Designing a nanobody against a bacterial DUF3253 protein

The target is a bacterial protein containing a DUF3253 domain, and the sequence here may be just one domain of it. Its site is a mostly helical surface rich in alanine and leucine, bordered by loops.

Target sequence: MHPSDPQIEAALLALIAQRGHRASACPSEVARALSPDDWPVLMPRVRQVAGQLAQSGMLDISQGGQSVSPSTLPHGPWKGPIRVRLPRAT

Starting nanobody: QVQLQESGGGLVQAGGSLRLSCAASGSIPSNAVMGWYRQAPGKQRELLASITGSGRTNYADSVKDRFTISRDNAKNTVYLQINSLKPEDTAVYYCNSSSINSGGRFLHYWGQGTQVTVSS

Numbering is sequential along each chain, without an antibody scheme. All structures and outcomes here are computed, and none comes from an experiment.

At the start, the binder's CDR3 lies against the target helix running from Gln7 to Gln18. Its CDR2 meets the target's Met58 and Pro87, while its framework contacts Leu13, Ser56 and Met58 of the target. Each step makes substitutions in the best design so far, called the reference.

The first step, S54E/I100F, should come out far ahead of the starting design. The binder's Ile100, in CDR3, rests only on the target's Gln18, whereas Phe100 also spreads over Ala11, Ala14, Leu15, Val30 and Ala33. Binder position 54, in CDR2, makes no lasting contact as serine or glutamate. The likely explanation is that a broad ring covers this nonpolar patch better, though neither substitution is tested alone. Both enter the reference.

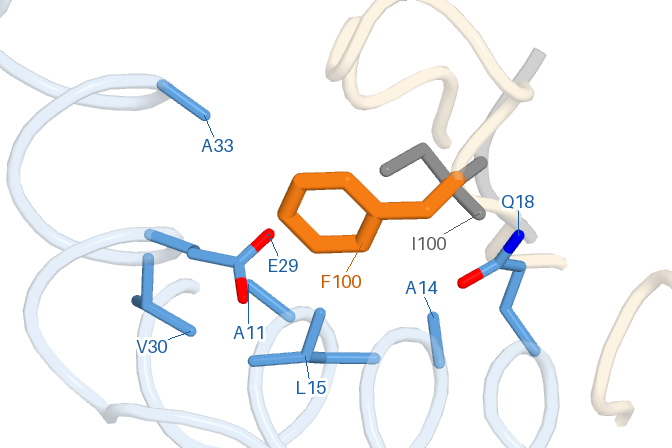
I100F beside the target's Ala11, Ala14, Leu15 and Ala33, with the old side chain gray, the new one orange and target residues blue. The close-ups each come from a single predicted structure, whose polar contacts are dashed; some don't hold up in repeat predictions, and the text doesn't count them.

Once T57A/S98A is made, the binder is predicted to grip more tightly than the reference. Binder position 57, in CDR2, has no stable contact before or after. In CDR3, Ala98 sits on the target's Ala10 just as Ser98 does, and the binder's His108 now touches Ala10 too. Removing a hydroxyl from a snug, nonpolar spot may be what helps. Both substitutions are carried forward.

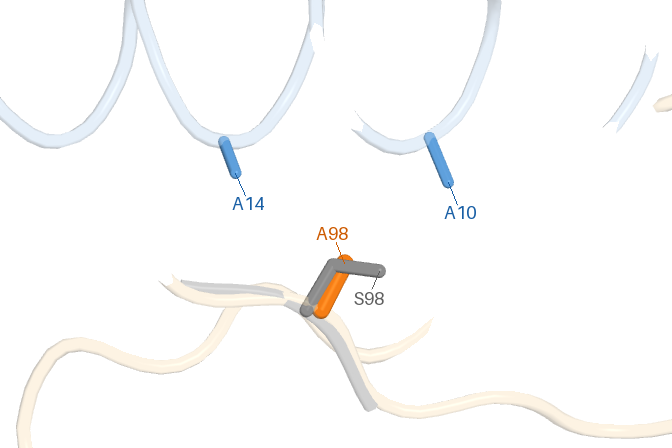
S98A with the target's Ala10 and Ala14.

With R56P/N58Y introduced in CDR2, predicted affinity holds about steady. The binder's Arg56 hydrogen-bonds to the backbone of the target's Pro87; proline cannot, and leans on His21 instead. The binder's Tyr58 keeps the asparagine's contact with Pro87 and adds the target's Leu86. Extra packing may offset the lost bond, and the reference stays.

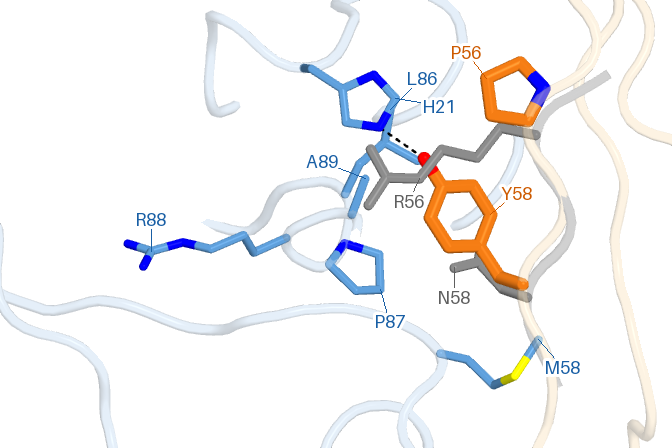
R56P and N58Y near the target's His21, Leu86 and Pro87.

If V33F/F100Y is tested, it should finish level with the reference. In CDR1, the binder's Phe33 extends the valine's contact with the target's Leu13 to Ala14. The binder's Tyr100 covers the same patch as phenylalanine and adds a hydrogen bond to the backbone of the target's Ala11. A hydroxyl must shed water to form such a bond, which may be why there is no net gain. Neither substitution is kept.

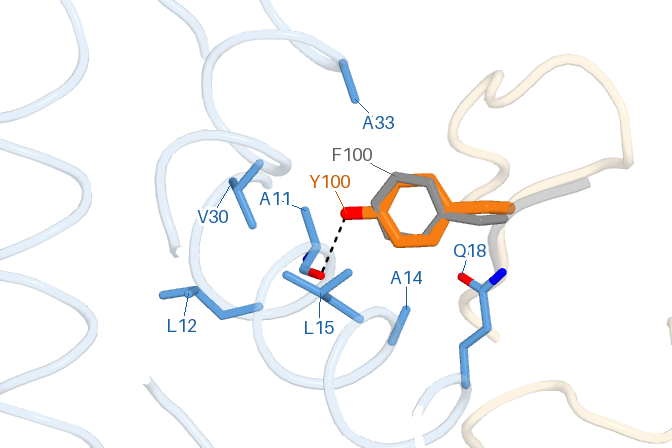
F100Y among the target's Ala11, Ala14, Leu15 and Ala33.

After R56M/A98W, the modelled grip is much looser. The binder's Met56 trades the bond to the target's Pro87 for contact with His21. The binder's Trp98 reaches beyond the target's Ala10 to Leu13 and Ala14 and hydrogen-bonds to the Ala10 backbone, but the binder's Phe100 loses the target's Ala11. Since proline at 56 makes the same trade in a level design, suspicion falls on the tryptophan, whose bulk may disturb the seating of CDR3.

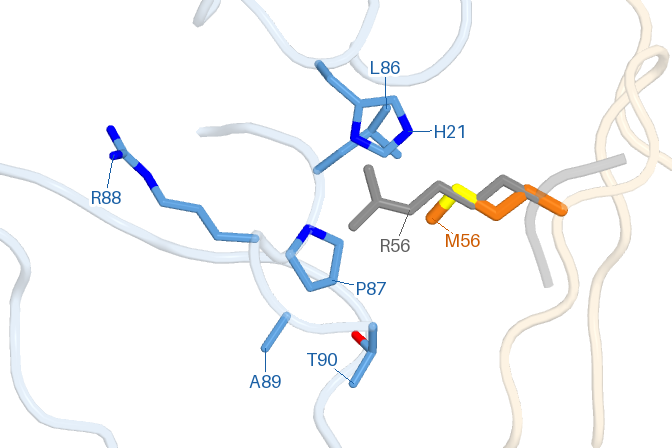
R56M near the target's His21 and Pro87.

With S50N/A98L/F106W, predicted affinity falls steeply. In the reference, the binder's Ser50 in CDR2 grazes the target's Leu13 and Met58, Ala98 sits on the target's Ala10, and Phe106 in CDR3 lies against the target's Ala10, Ala11 and Leu34. The variant cannot be placed reliably, so its contacts are unknown. Every substitution adds bulk, making crowding plausible, but the blame cannot be divided.

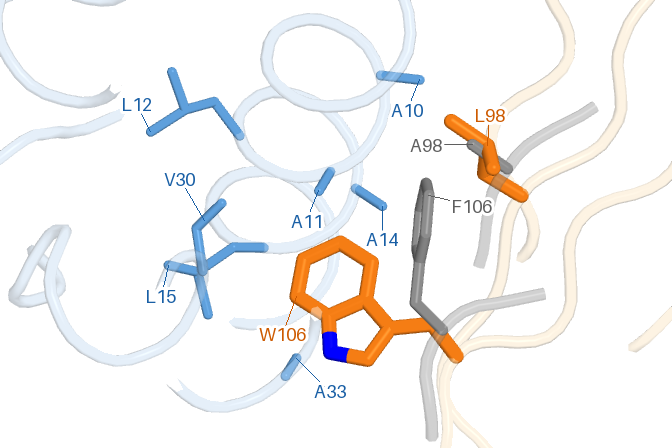
A98L and F106W with the target's Ala10, Ala11 and Ala14.

S50D/N96D/F106S should land far behind the reference. Again no dependable binding arrangement emerges. The binder's Ser50 and Asn96, the latter in CDR3 and just brushing the target's Ala10, both become charged beside nonpolar surface. Meanwhile the binder's Ser106 lacks the ring that covers the target's Ala10, Ala11 and Leu34. Buried charge or lost packing could each be responsible.

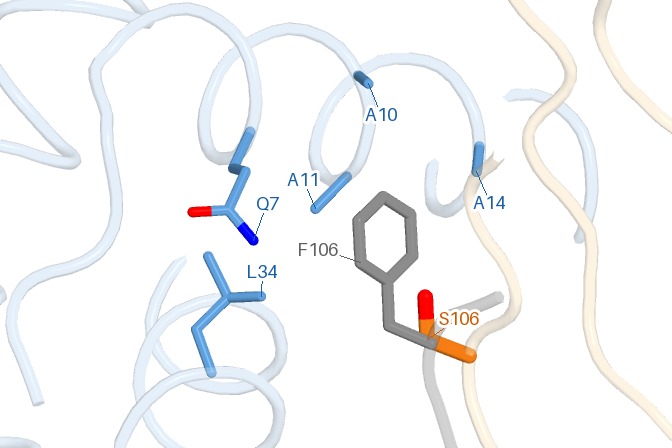
F106S laid onto the reference pose, with the target's Ala10, Ala11 and Leu34.

Once T52G/F106L is made, the binder is expected to hold on about as tightly as the reference. Glycine at binder position 52, in CDR2, gives up only a faint touch on the target's Ala17. The binder's Leu106 retains the target's Ala11 and Leu34 while losing Ala10, suggesting that an aliphatic side chain can stand in for the ring. The reference is unchanged.

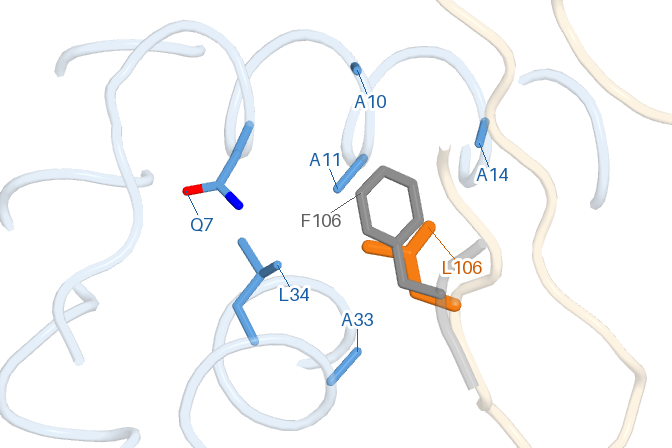
F106L beside the target's Ala10, Ala11 and Leu34.

With E54G/H108D introduced, computed affinity stays about the same. Binder position 54 still makes no lasting contact. In CDR3, the binder's His108 rests on the target's Gln7 and Ala10, while the shorter Asp108 only skims Gln7. Neither the glutamate nor the histidine's packing seems essential, and the pair is set aside.

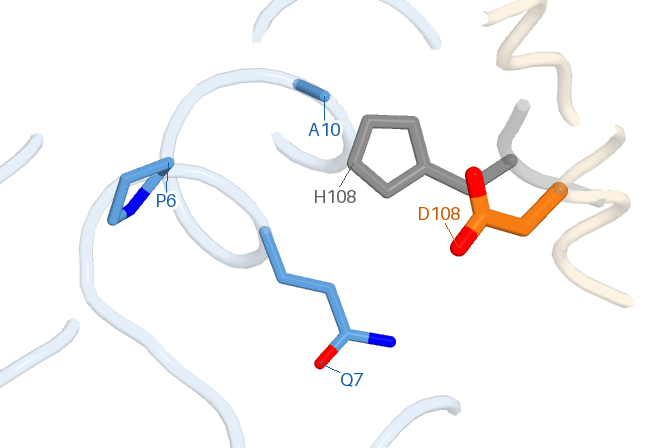
H108D near the target's Gln7 and Ala10.

If N96T/G104F is tested, it should come out even with the reference. The binder's Thr96 loses the asparagine's marginal contact with the target's Ala10. The binder's Phe104, in CDR3, only grazes the target's Ala33, as glycine does. A ring presumably adds little where it finds no surface to cover, and neither substitution is retained.

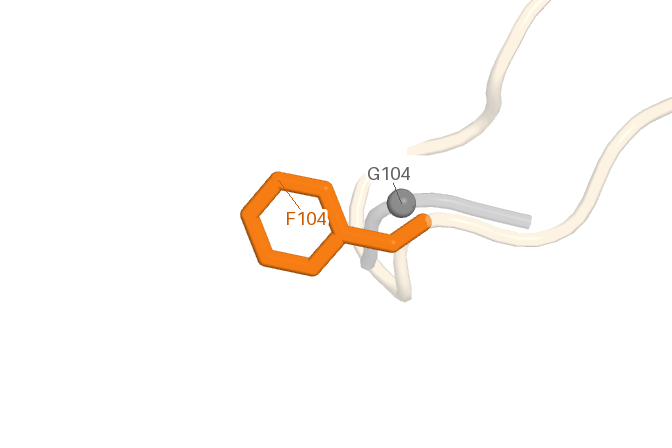
G104F, with no target residue close enough to be drawn.

With N58Y/A98W in place, the predicted grip is far weaker. The binder's Asn58 and Ala98 normally meet the target's Pro87 and Ala10, respectively, but this variant finds no convincing placement. Tyr58 has already appeared in a level design and Trp98 in a much poorer one, which again points to excess bulk at binder position 98.

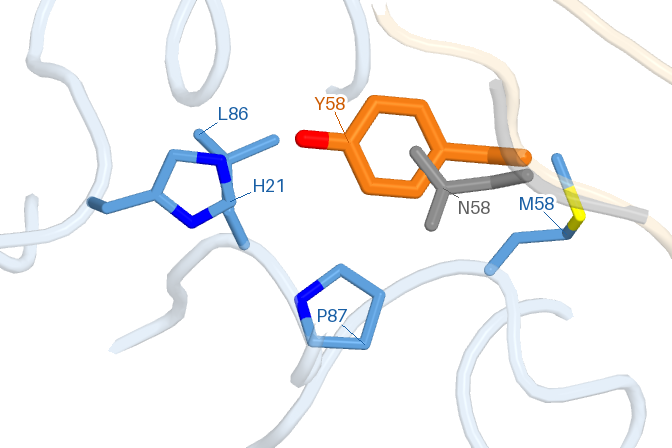
N58Y near the target's Met58, Leu86 and Pro87.

With V33F/F106L/H108E introduced, predicted affinity rises sharply. The binder's Phe33 stays on the target's Leu13, Leu106 holds the target's Ala10 and Ala11 without Leu34, and Glu108 keeps the target's Ala10 without Gln7. These local contacts do not explain the gain. Elsewhere, the binder's Asn31 in CDR1 now lies against the target's Gln18 and forms a backbone-to-backbone hydrogen bond with it, while the binder's Arg56 adds the target's His21.

The nanobody may have settled into a better fit. Phe33 and Leu106 have each appeared in level designs, so the benefit could come from Glu108 or from the combination. All three enter the reference.

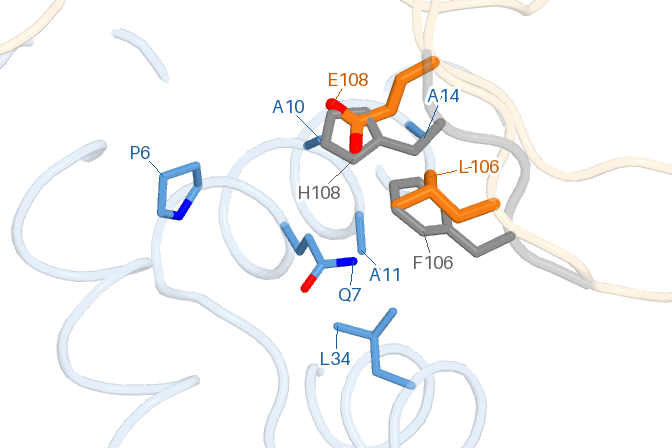
F106L and H108E with the target's Gln7, Ala10, Ala11 and Leu34.

A98M/F100G/G104T should fall far short of this new reference. No reliable complex is obtained. The substitutions enlarge the binder's Ala98 over the target's Ala10, remove the ring covering the target's Ala11, Ala14, Leu15 and Ala33, and put threonine at peripheral binder position 104. Either of the first two could plausibly unseat CDR3.

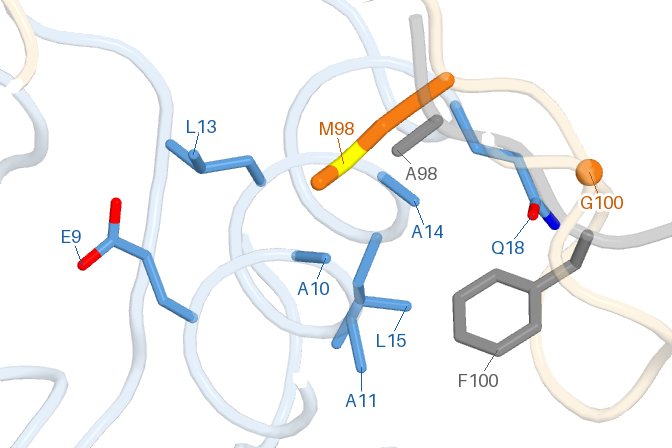
A98M and F100G laid onto the reference pose, with the target's Ala10, Ala11, Ala14 and Leu15.

Once Y59W/S99H is made, the modelled grip is about as tight as before. Binder position 59, in CDR2, only brushes the target's Ser56, Gly57 and Met58 with either ring. Binder position 99, in CDR3, likewise stays at the fringe of the target's Ala14. The larger side chains apparently bury little extra surface, and the reference stands.

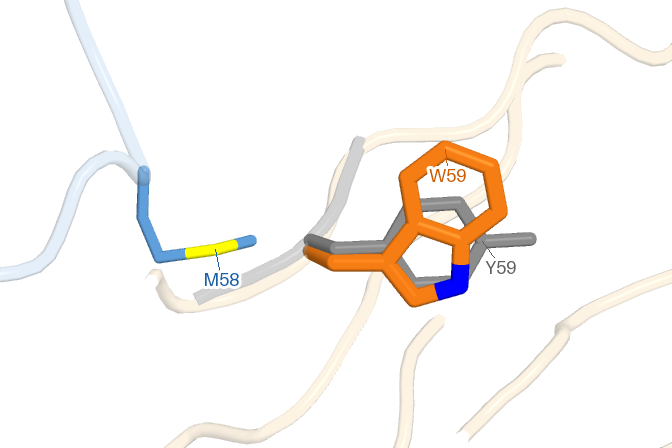
Y59W beside the target's Met58.

With F33W/R56K/E108N, computed affinity falls. The binder's Trp33 adds the target's Ala17 to Leu13, Lys56 keeps the bond to the target's Pro87 but loses His21, and Asn108 remains on the target's Ala10. The binder's Asn31 also loses its hold on the target's Gln18, and framework Leu47 leaves the target's Leu13. The larger ring may nudge CDR1 out of place, though the other substitutions could contribute.

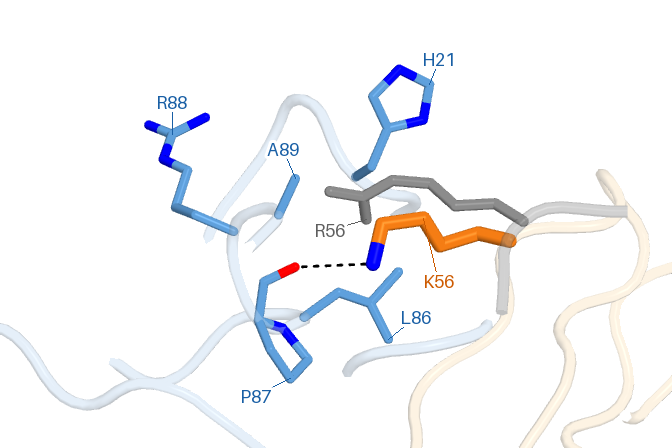
R56K near the target's His21 and Pro87.

If N31S/R56L/L106M is tested, it should trail the reference. The binder's Ser31 only skims the target's Ala17 and Gln18, and the backbone bond is gone. The binder's Leu56 touches the target's His21 but cannot hydrogen-bond to Pro87 through its side chain. Its Met106 preserves the leucine's contacts, although its Glu108 slips off the target's Ala10. The missing hydrogen bonds are a reasonable explanation, but no substitution is isolated.

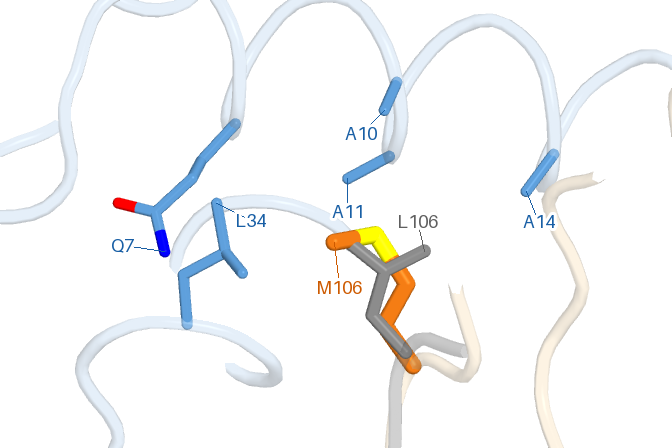
L106M with the target's Ala10 and Ala11.

The best design overall carries V33F/S54E/T57A/S98A/I100F/F106L/H108E. It is predicted to bind far better than the starting nanobody, with a confidently modelled interface.

Final sequence: QVQLQESGGGLVQAGGSLRLSCAASGSIPSNAFMGWYRQAPGKQRELLASITGEGRANYADSVKDRFTISRDNAKNTVYLQINSLKPEDTAVYYCNSASFNSGGRLLEYWGQGTQVTVSS

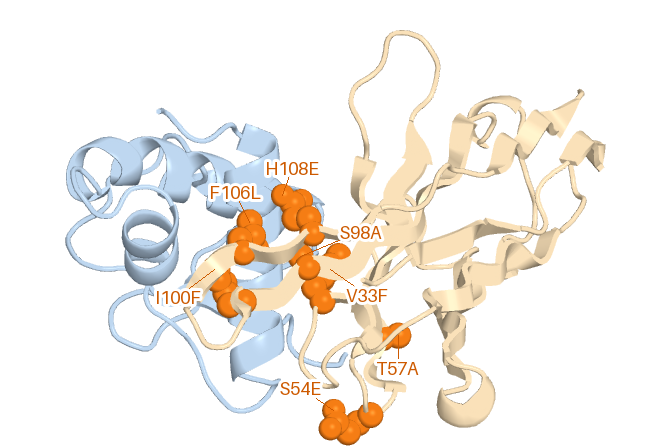
The whole final complex, with the target pale blue, the binder pale orange and side chains that differ from the start as orange spheres.

The predictions favor a binder that covers this target's alanine-rich helix with nonpolar side chains of the right size. Binder position 100 suits an aromatic ring over the target's Ala11, Ala14, Leu15 and Ala33, while position 98 suits a small alanine against Ala10. Leucine or phenylalanine serves at binder position 106. The best combination joins Leu106 with the binder's Phe33 on the target's Leu13 and its Glu108 on the target's Ala10.

Around that core, the models favor keeping the binder's Asn31 against the target's Gln18, and its Arg56 and Asn58 at the target's Pro87. The framework contributes too: Leu47 and Ala60 meet the target's Met58, and Tyr37 and Asp61 hydrogen-bond to the target's Glu9 and Ser56, respectively.

The clearest thing to avoid is bulk at binder position 98, since every design with leucine, methionine or tryptophan there is predicted to be far worse. Removing the ring at 100, placing serine or tryptophan at 106, and introducing asparagine or aspartate at 50 also look risky, though each appears only alongside other suspect substitutions. Larger side chains at the binder's fringe positions 59, 99 and 104 bring no predicted benefit.